Mutating a minibinder against a SufE family protein

The binder covers a patch of helices and adjoining loops on a SufE family protein from a Flavobacteriales bacterium, a surface that mixes oily, polar and charged side chains. The binder has 89 residues and lays its first helix across this patch. All structures and outcomes here come from computation and may not reflect real binding.

Target: MTANKTIAQAQQEVVDEFALFSDWQDRYEHLIELGKDLPLIAPEKKTEENIVRGCQSRVWLNAEQKNGLVHFTADSDAMITKGLIALLVRVLNDRTPQEILETPLTFIDTIGLREHLSPNRSNGLSAMMDQMKRYALAYSGGGGGPPPPRPPPPPPAPPPPPPPQS

Starting binder: SRRERYEYLKRAVLLVYAFVYEDIMDPAKEIVEKLRRLFAEEGPGPGEEEIRRIVERFARIVERRMAGEPPTEEDEEFLKYVKYWLETN

Backbone model:
Amino acid sequence: MTANKTIAQAQQEVVDEFALFSDWQDRYEHLIELGKDLPLIAPEKKTEENIVRGCQSRVWLNAEQKNGLVHFTADSDAMITKGLIALLVRVLNDRTPQEILETPLTFIDTIGLREHLSPNRSNGLSAMMDQMKRYALAYSGGGGGPPPPRPPPPPPAPPPPPPPQS
Amino acid sequence: SRRERYEYLKRAVLLVYAFVYEDIMDPAKEIVEKLRRLFAEEGPGPGEEEIRRIVERFARIVERRMAGEPPTEEDEEFLKYVKYWLETN
Repeated sequence: MTANKTIAQAQQEVVDEFALFSDWQDRYEHLIELGKDLPLIAPEKKTEENIVRGCQSRVWLNAEQKNGLVHFTADSDAMITKGLIALLVRVLNDRTPQEILETPLTFIDTIGLREHLSPNRSNGLSAMMDQMKRYALAYSGGGGGPPPPRPPPPPPAPPPPPPPQS
Repeated sequence: SRRERYEYLKRAVLLVYAFVYEDIMDPAKEIVEKLRRLFAEEGPGPGEEEIRRIVERFARIVERRMAGEPPTEEDEEFLKYVKYWLETN
């Protein structure tokens, strides 16, 4: 058995990365860059059933279980929100359901992220975390299946414009 | 230096756009205030007057959003224009 990075170690790596930046403008830029590395949900899985409830922005989240590990893919139509789900996926991806359920995600508070988000973004972050834990619960053999879908989300914010071509 | 101001402006456009559309107005206001300071005096070189107009338009967009006004289609088009302008200049 090769030693894998634990959720605690993955959280510490995020803490160390954000500590390299001297102000929150740089940290927001880093967050947007992390969104570009997000394991993207397949287009055919961008369905209403896969939308995370409680987010103002549109977030799709899918989970699969591979060899006892939960694998998440996601996308969002908003740059900050995409960075937020990318952080969560980076920390929680390819973990056992039990690891996901048992480990608190303290890094959010350690890097001061909640204090620099609006209440709506902070609530959306909690909703994404809750949904990922619901997937983990479903894969832990709870037998009840995923919770029923919630009502459709509000309309998304417009996407940023595409960059100009060279 | 001029280069440092323009690099900050490129970063700021991206962040202001994201913050306006994700309703994160306090950081957007802070960025606009810093842009106002960086471009308060006319600098030598092409486009400085246009940049000051861009910064003042950002300020108005953020102030209207902080006052509860929804974003307009004109605001959206302006932000797209600025991103293109900076990437071609």

Mutations are always in the binder. Each mutant is compared with the template, meaning the best design so far.

Q: Is L15G+D23H likely to strengthen binding?

A: No, it probably weakens it greatly. In the template, first-helix Leu15 lies against the target's Gln25, Tyr28 and Glu29, while loop residue Asp23 only grazes the target. The mutant cannot be placed reliably. Glycine removes the side chain and tends to loosen a helix, making it the likelier culprit, though the mutations are not separated.

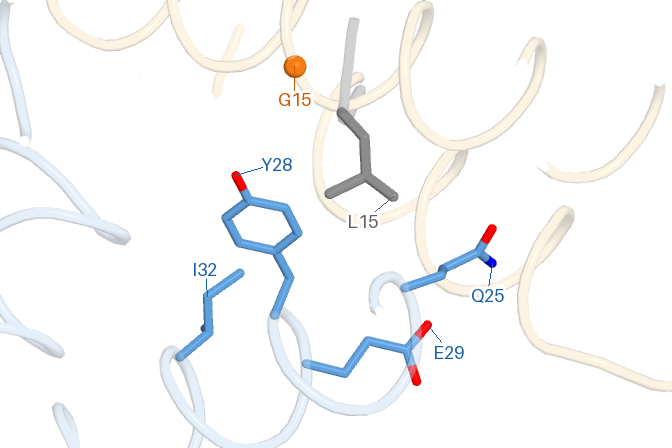
L15G near the target's Gln25, Tyr28, Glu29 and Ile32, with the old side chain gray, the new one orange and target residues blue. Only one of the repeated predictions is pictured each time, with dashes for its possible hydrogen bonds; the text goes by what most predictions agree on, which may be fewer bonds.

Q: Which is predicted to bind more tightly, P27L+E76R or the template?

A: The mutant, by a wide margin. In the second helix, Pro27 only brushes the target's Tyr28, whereas Leu27 nestles against Trp24, Tyr28 and His116. Fourth-helix position 76 makes no lasting contact either way. The binder resettles, bringing its Phe19 and Glu30 onto the target's Trp24 and its Tyr21 onto Ala78. Leucine plausibly suits these aromatic rings, but the gain belongs to the pair. This mutant becomes the template.

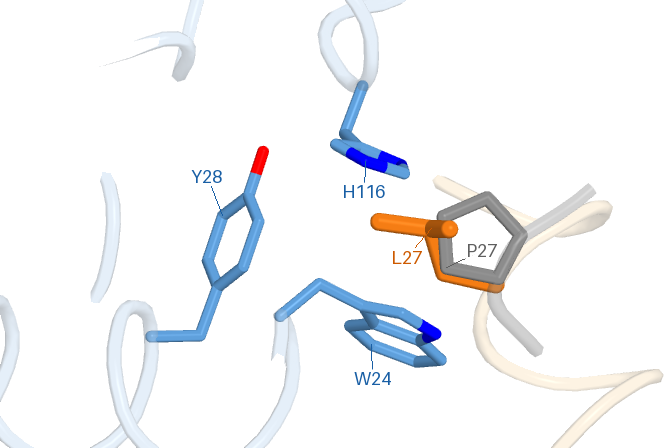
P27L beside the target's Trp24, Tyr28 and His116.

Q: Should E22I bind worse than the template?

A: Yes, far worse in the prediction. First-helix Glu22 hydrogen bonds to the target's backbone at Met79, Ile80 and Thr81, and to the Thr81 side chain, and forms a salt bridge with Arg121. Ile22 keeps only a contact with Ile80, and the binder moves, losing neighboring contacts. Exposed backbone NH groups at the start of a helix welcome a carboxylate, which isoleucine cannot imitate.

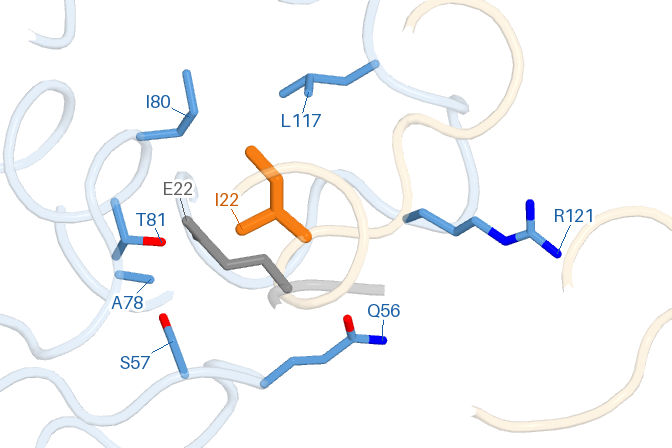
E22I among the target's Ser57, Ala78, Ile80, Thr81 and Arg121.

Q: Does I31Y+E73P leave predicted binding intact?

A: Yes, and it improves it. Second-helix Ile31 touches the target's Trp24 and Gln25; Tyr31 stays against Gln25 and adds a hydrogen bond to its backbone. Fourth-helix position 73 has no persistent contact in either form. As the binder shifts, its Tyr21 reaches the target's Asp77 and its Arg76 reaches Gln165, while its Phe19 and Leu27 leave Trp24 and its Arg11 loses a salt bridge to Asp26. The new hydrogen bond may help, although Pro73 could also contribute. Both mutations join the template.

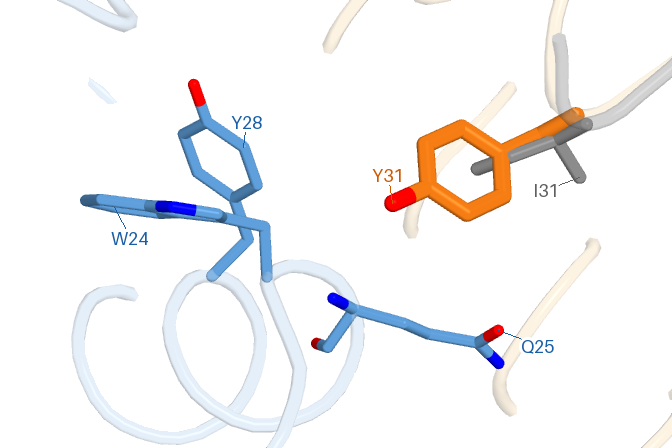
I31Y near the target's Trp24, Gln25 and Tyr28.

Q: True or false: R11L changes predicted binding very little.

A: False; it deteriorates sharply. First-helix Arg11 forms a salt bridge with the target's Glu29. Leu11 touches Gln25 and Glu29 but cannot pair with a charge. The binder's Leu15 also loses Glu29, and its Tyr31 loses the bond to Gln25. This acidic edge appears to need a positive partner.

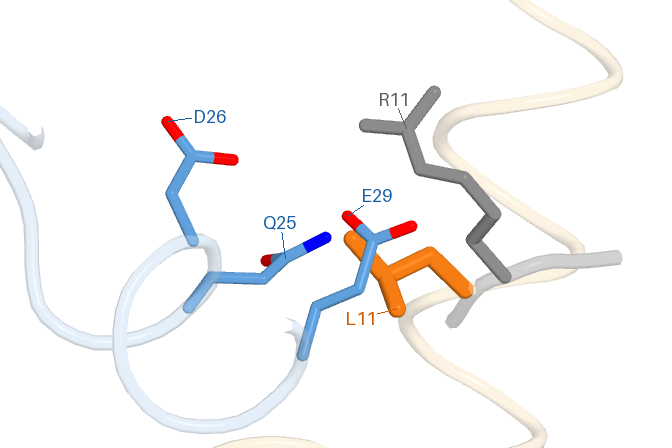
R11L facing the target's Gln25, Asp26 and Glu29.

Q: Is Y8N+F19I likely to strengthen binding?

A: No, it probably weakens it severely. In the first helix, Tyr8 rests on and hydrogen bonds to the target's Gln25, and Phe19 lies against Tyr28 and Ile80. No dependable complex emerges for the mutant. Both replacements trade a ring for something shorter, so either could leave a gap.

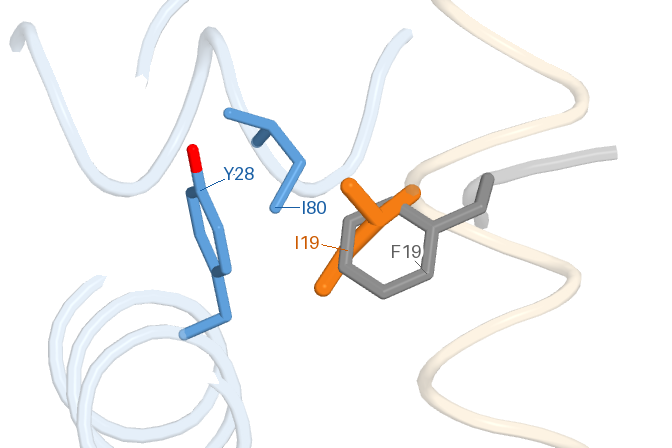
F19I beside the target's Tyr28 and Ile80.

Q: Which is expected to bind more tightly, A18R or the template?

A: The template, by far. Ala18, on the first helix, sits against the target's Met79 and Ile80. With arginine there, the binder finds no convincing placement. A long, charged side chain probably has neither room nor a partner in this oily spot.

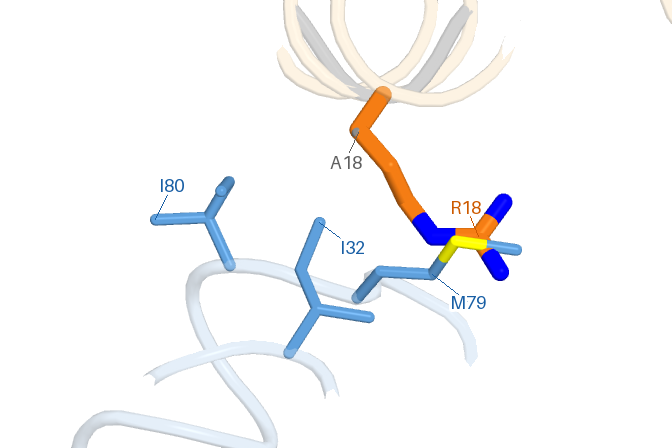
A18R overlaid on the template's position, near the target's Ile32, Met79 and Ile80.

Q: Should E22R bind worse than the template?

A: Yes, it is predicted to be much worse. The binder's Glu22 accepts hydrogen bonds from the target's Met79 to Thr81 stretch, and the mutant has no trustworthy bound arrangement. Arginine donates hydrogen bonds where an acceptor seems needed, and would bring positive charge close to the target's Arg121.

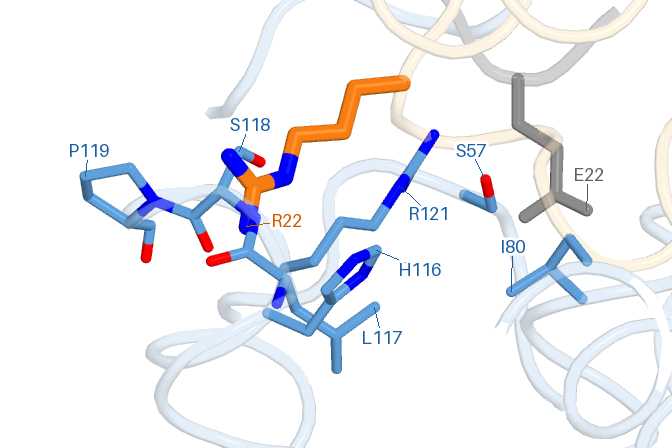
E22R overlaid on the template's position, near the target's Ser57, Ile80, His116 and Arg121.

Q: Does F19L+L79D leave predicted binding intact?

A: No, it impairs it badly. The binder's Leu19 keeps the target's Ile80 but loses Tyr28, which Phe19 reaches. In the fourth helix, Asp79 gives up the contact Leu79 makes with Pro164 in the target's tail. The binder's Arg11 and Ile24 also lose packing. The ring may be needed to span Tyr28 and Ile80, but a new charge at 79 could also unsettle the binder.

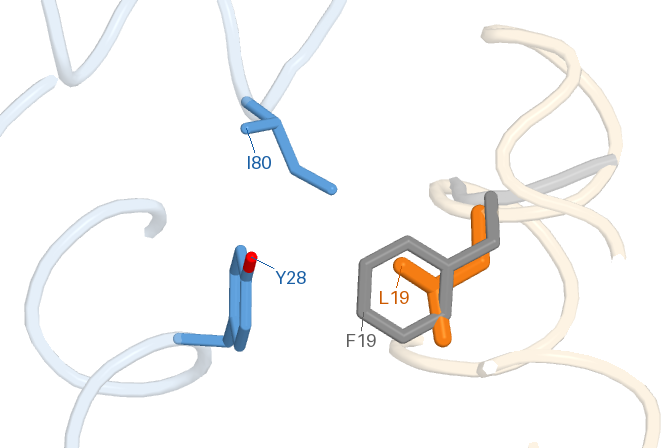
F19L beside the target's Tyr28 and Ile80.

Q: True or false: Y21N+E22M changes predicted binding very little.

A: False; it falls steeply. First-helix Tyr21 covers the target's Asp77, Ala78 and Ser166, next to the hydrogen bonds of the binder's Glu22. The mutant's placement is too uncertain to read. Methionine cannot reproduce those bonds, which may be explanation enough, so the cost of losing the tyrosine remains unknown.

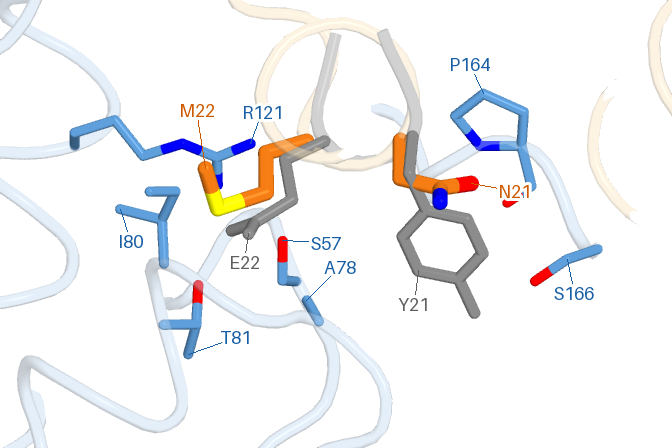
Y21N+E22M overlaid on the template's position, near the target's Ser57, Ala78, Ile80, Thr81 and Ser166.

Q: Is A12L likely to strengthen binding?

A: Yes, likely. First-helix Ala12 hardly reaches the target's Gln25, while Leu12 settles against it. The binder's Arg76 loses its contact with the target's Gln165, yet the design improves overall. Leucine favors helices and probably fills spare room along the glutamine's side chain. This mutant becomes the template.

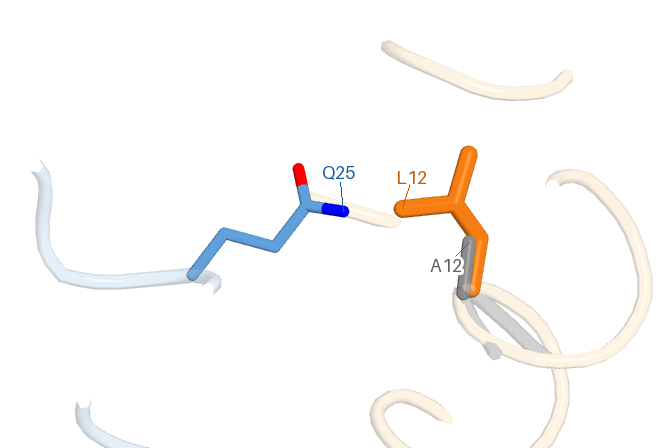
A12L next to the target's Gln25.

Q: Which is predicted to bind more tightly, K80T or the template?

A: Neither; they look equivalent. Fourth-helix Lys80 has no lasting contact in the template, and Thr80 merely skims Pro163 in the target's tail. Little is lost or gained, and the template stays.

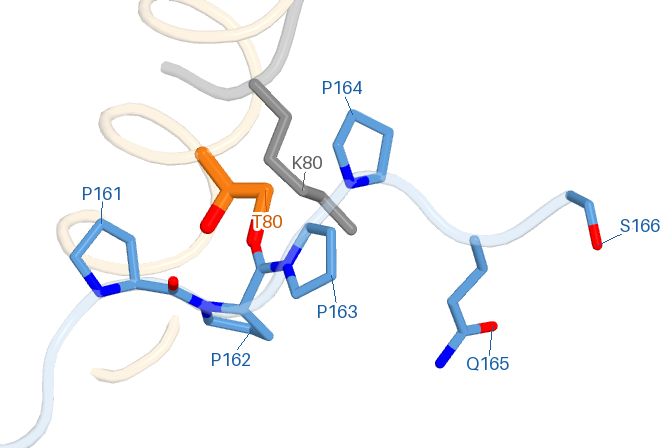
K80T near the target's tail, from Pro161 to Ser166.

Q: Should E22W bind worse than the template?

A: Yes, it is expected to be far worse. In this template, the binder's Glu22 hydrogen bonds to the target's Ser57 as well as the Met79 to Thr81 stretch. The mutant yields no credible complex. Tryptophan lacks the carboxylate and is probably too bulky for this polar niche.

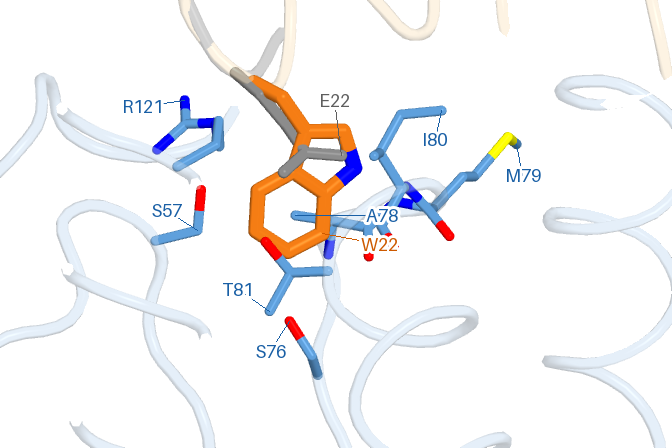
E22W overlaid on the template's position, near the target's Ser57, Met79, Ile80, Thr81 and Arg121.

Q: Does L15I+E22D leave predicted binding intact?

A: No, it impairs it greatly. The binder's Ile15 retains the target's Gln25 and Glu29 but loses Tyr28. Its Asp22 keeps most of the glutamate's hydrogen bonds and gains a salt bridge with the target's Arg121, yet loses Ala78 and the Met79 backbone. The binder also shifts. Shape and reach seem to matter even when the chemistry is conserved, though neither mutation can be blamed alone.

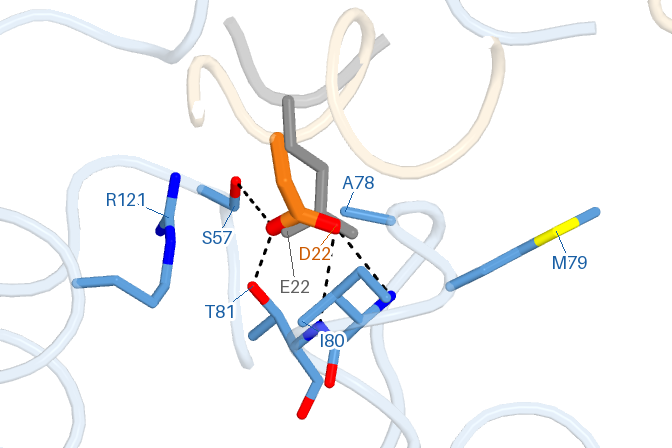
E22D among the target's Ser57, Ala78, Met79, Ile80, Thr81 and Arg121.

Q: True or false: L14Y+A18S changes predicted binding very little.

A: False; it deteriorates. First-helix Leu14 lies on the target's Met79, whereas Tyr14 meets Ile32 instead. The binder's Ser18 makes only glancing contact where Ala18 fits against Met79 and Ile80. The binder moves, its Tyr17 leaving Met79 and its Tyr21 leaving Asp77. Together the mutations seem to loosen the nonpolar cover over Met79.

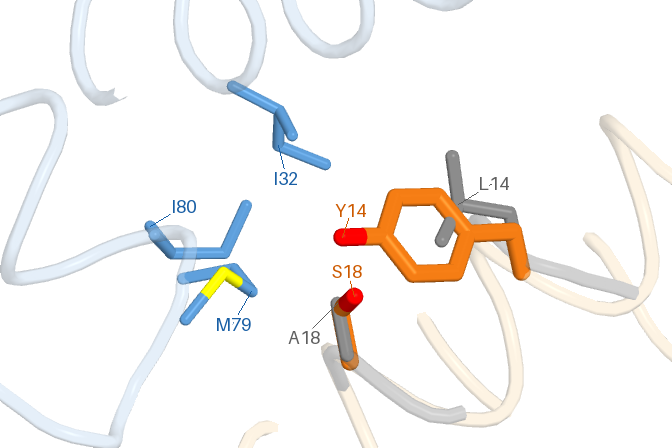
L14Y+A18S near the target's Ile32, Met79 and Ile80.

Q: Is L15R+A18R likely to strengthen binding?

A: No, it probably weakens it drastically. The binder's Leu15 and Ala18 normally sit snugly against the target, around Tyr28 and Ile80 respectively, and the mutant cannot be positioned with confidence. A18R is already very damaging alone, so this says little about arginine at 15.

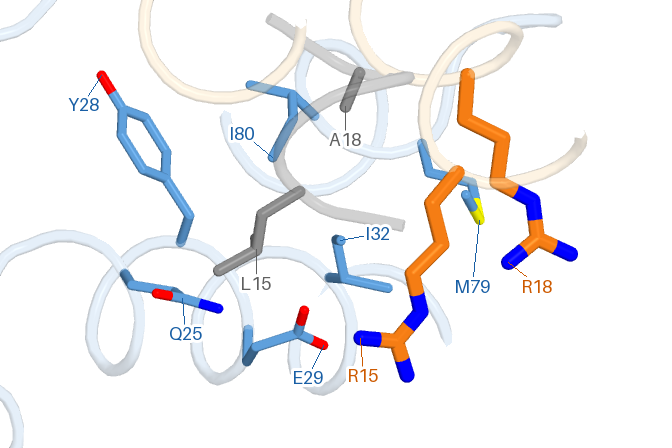
L15R+A18R overlaid on the template's position, near the target's Tyr28, Glu29, Met79 and Ile80.

Q: Which is predicted to bind more tightly, K80Y or the template?

A: Neither; they come out about the same. Unlike the binder's Lys80, Tyr80 lies against the target's Pro161 and Pro162. Aromatic rings often pair well with proline, but this tail is probably mobile, so touching it may be worth little. The template stays.

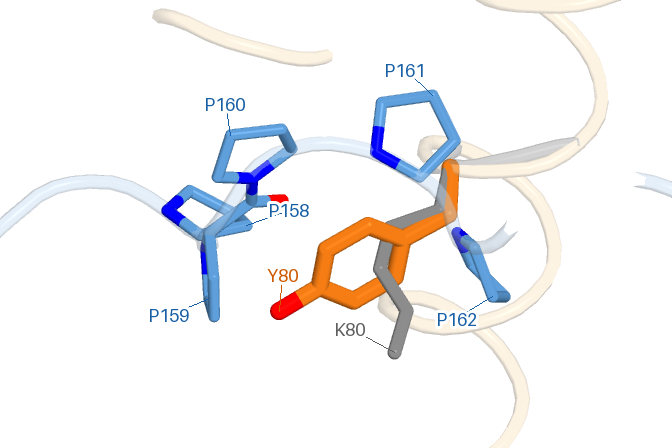
K80Y, with the template overlaid on the mutant's position, near the target's Pro158 to Pro162.

The best design overall carries A12L+P27L+I31Y+E73P+E76R. It is predicted to bind far better than the starting binder, and its interface is modelled with confidence.

Final binder: SRRERYEYLKRLVLLVYAFVYEDIMDLAKEYVEKLRRLFAEEGPGPGEEEIRRIVERFARIVERRMAGEPPTPEDREFLKYVKYWLETN

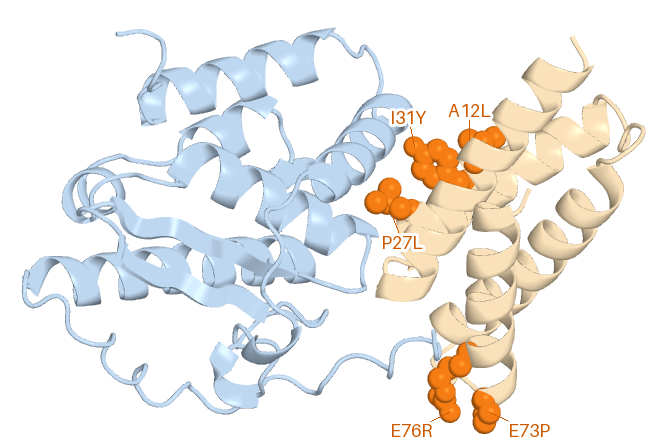
The whole final complex, with the target pale blue, the binder pale orange and side chains that differ from the start as orange spheres.

The predictions favor an interface carried by the binder's first helix. Position 22 needs glutamate, accepting hydrogen bonds from the target's Ser57 and Met79 to Thr81; every replacement fares much worse, including aspartate in a double mutant. Position 11 needs a positive side chain, here arginine facing the target's Asp26 and Glu29. Position 18 favors a small nonpolar residue against Met79 and Ile80. The binder's Leu14, Leu15, Phe19, Tyr8 and Tyr21 are worth keeping, although each is tested only in a pair.

Around this core, the predictions favor leucine at 12 against the target's Gln25 and, on evidence from double mutants, leucine at 27 against Tyr28 and tyrosine at 31 bonding to the Gln25 backbone. They argue against removing the charges at 11 and 22, crowding 18, or giving up contact with the target's Tyr28 and Met79. Reaching for the proline-rich tail from position 80 brings no predicted benefit.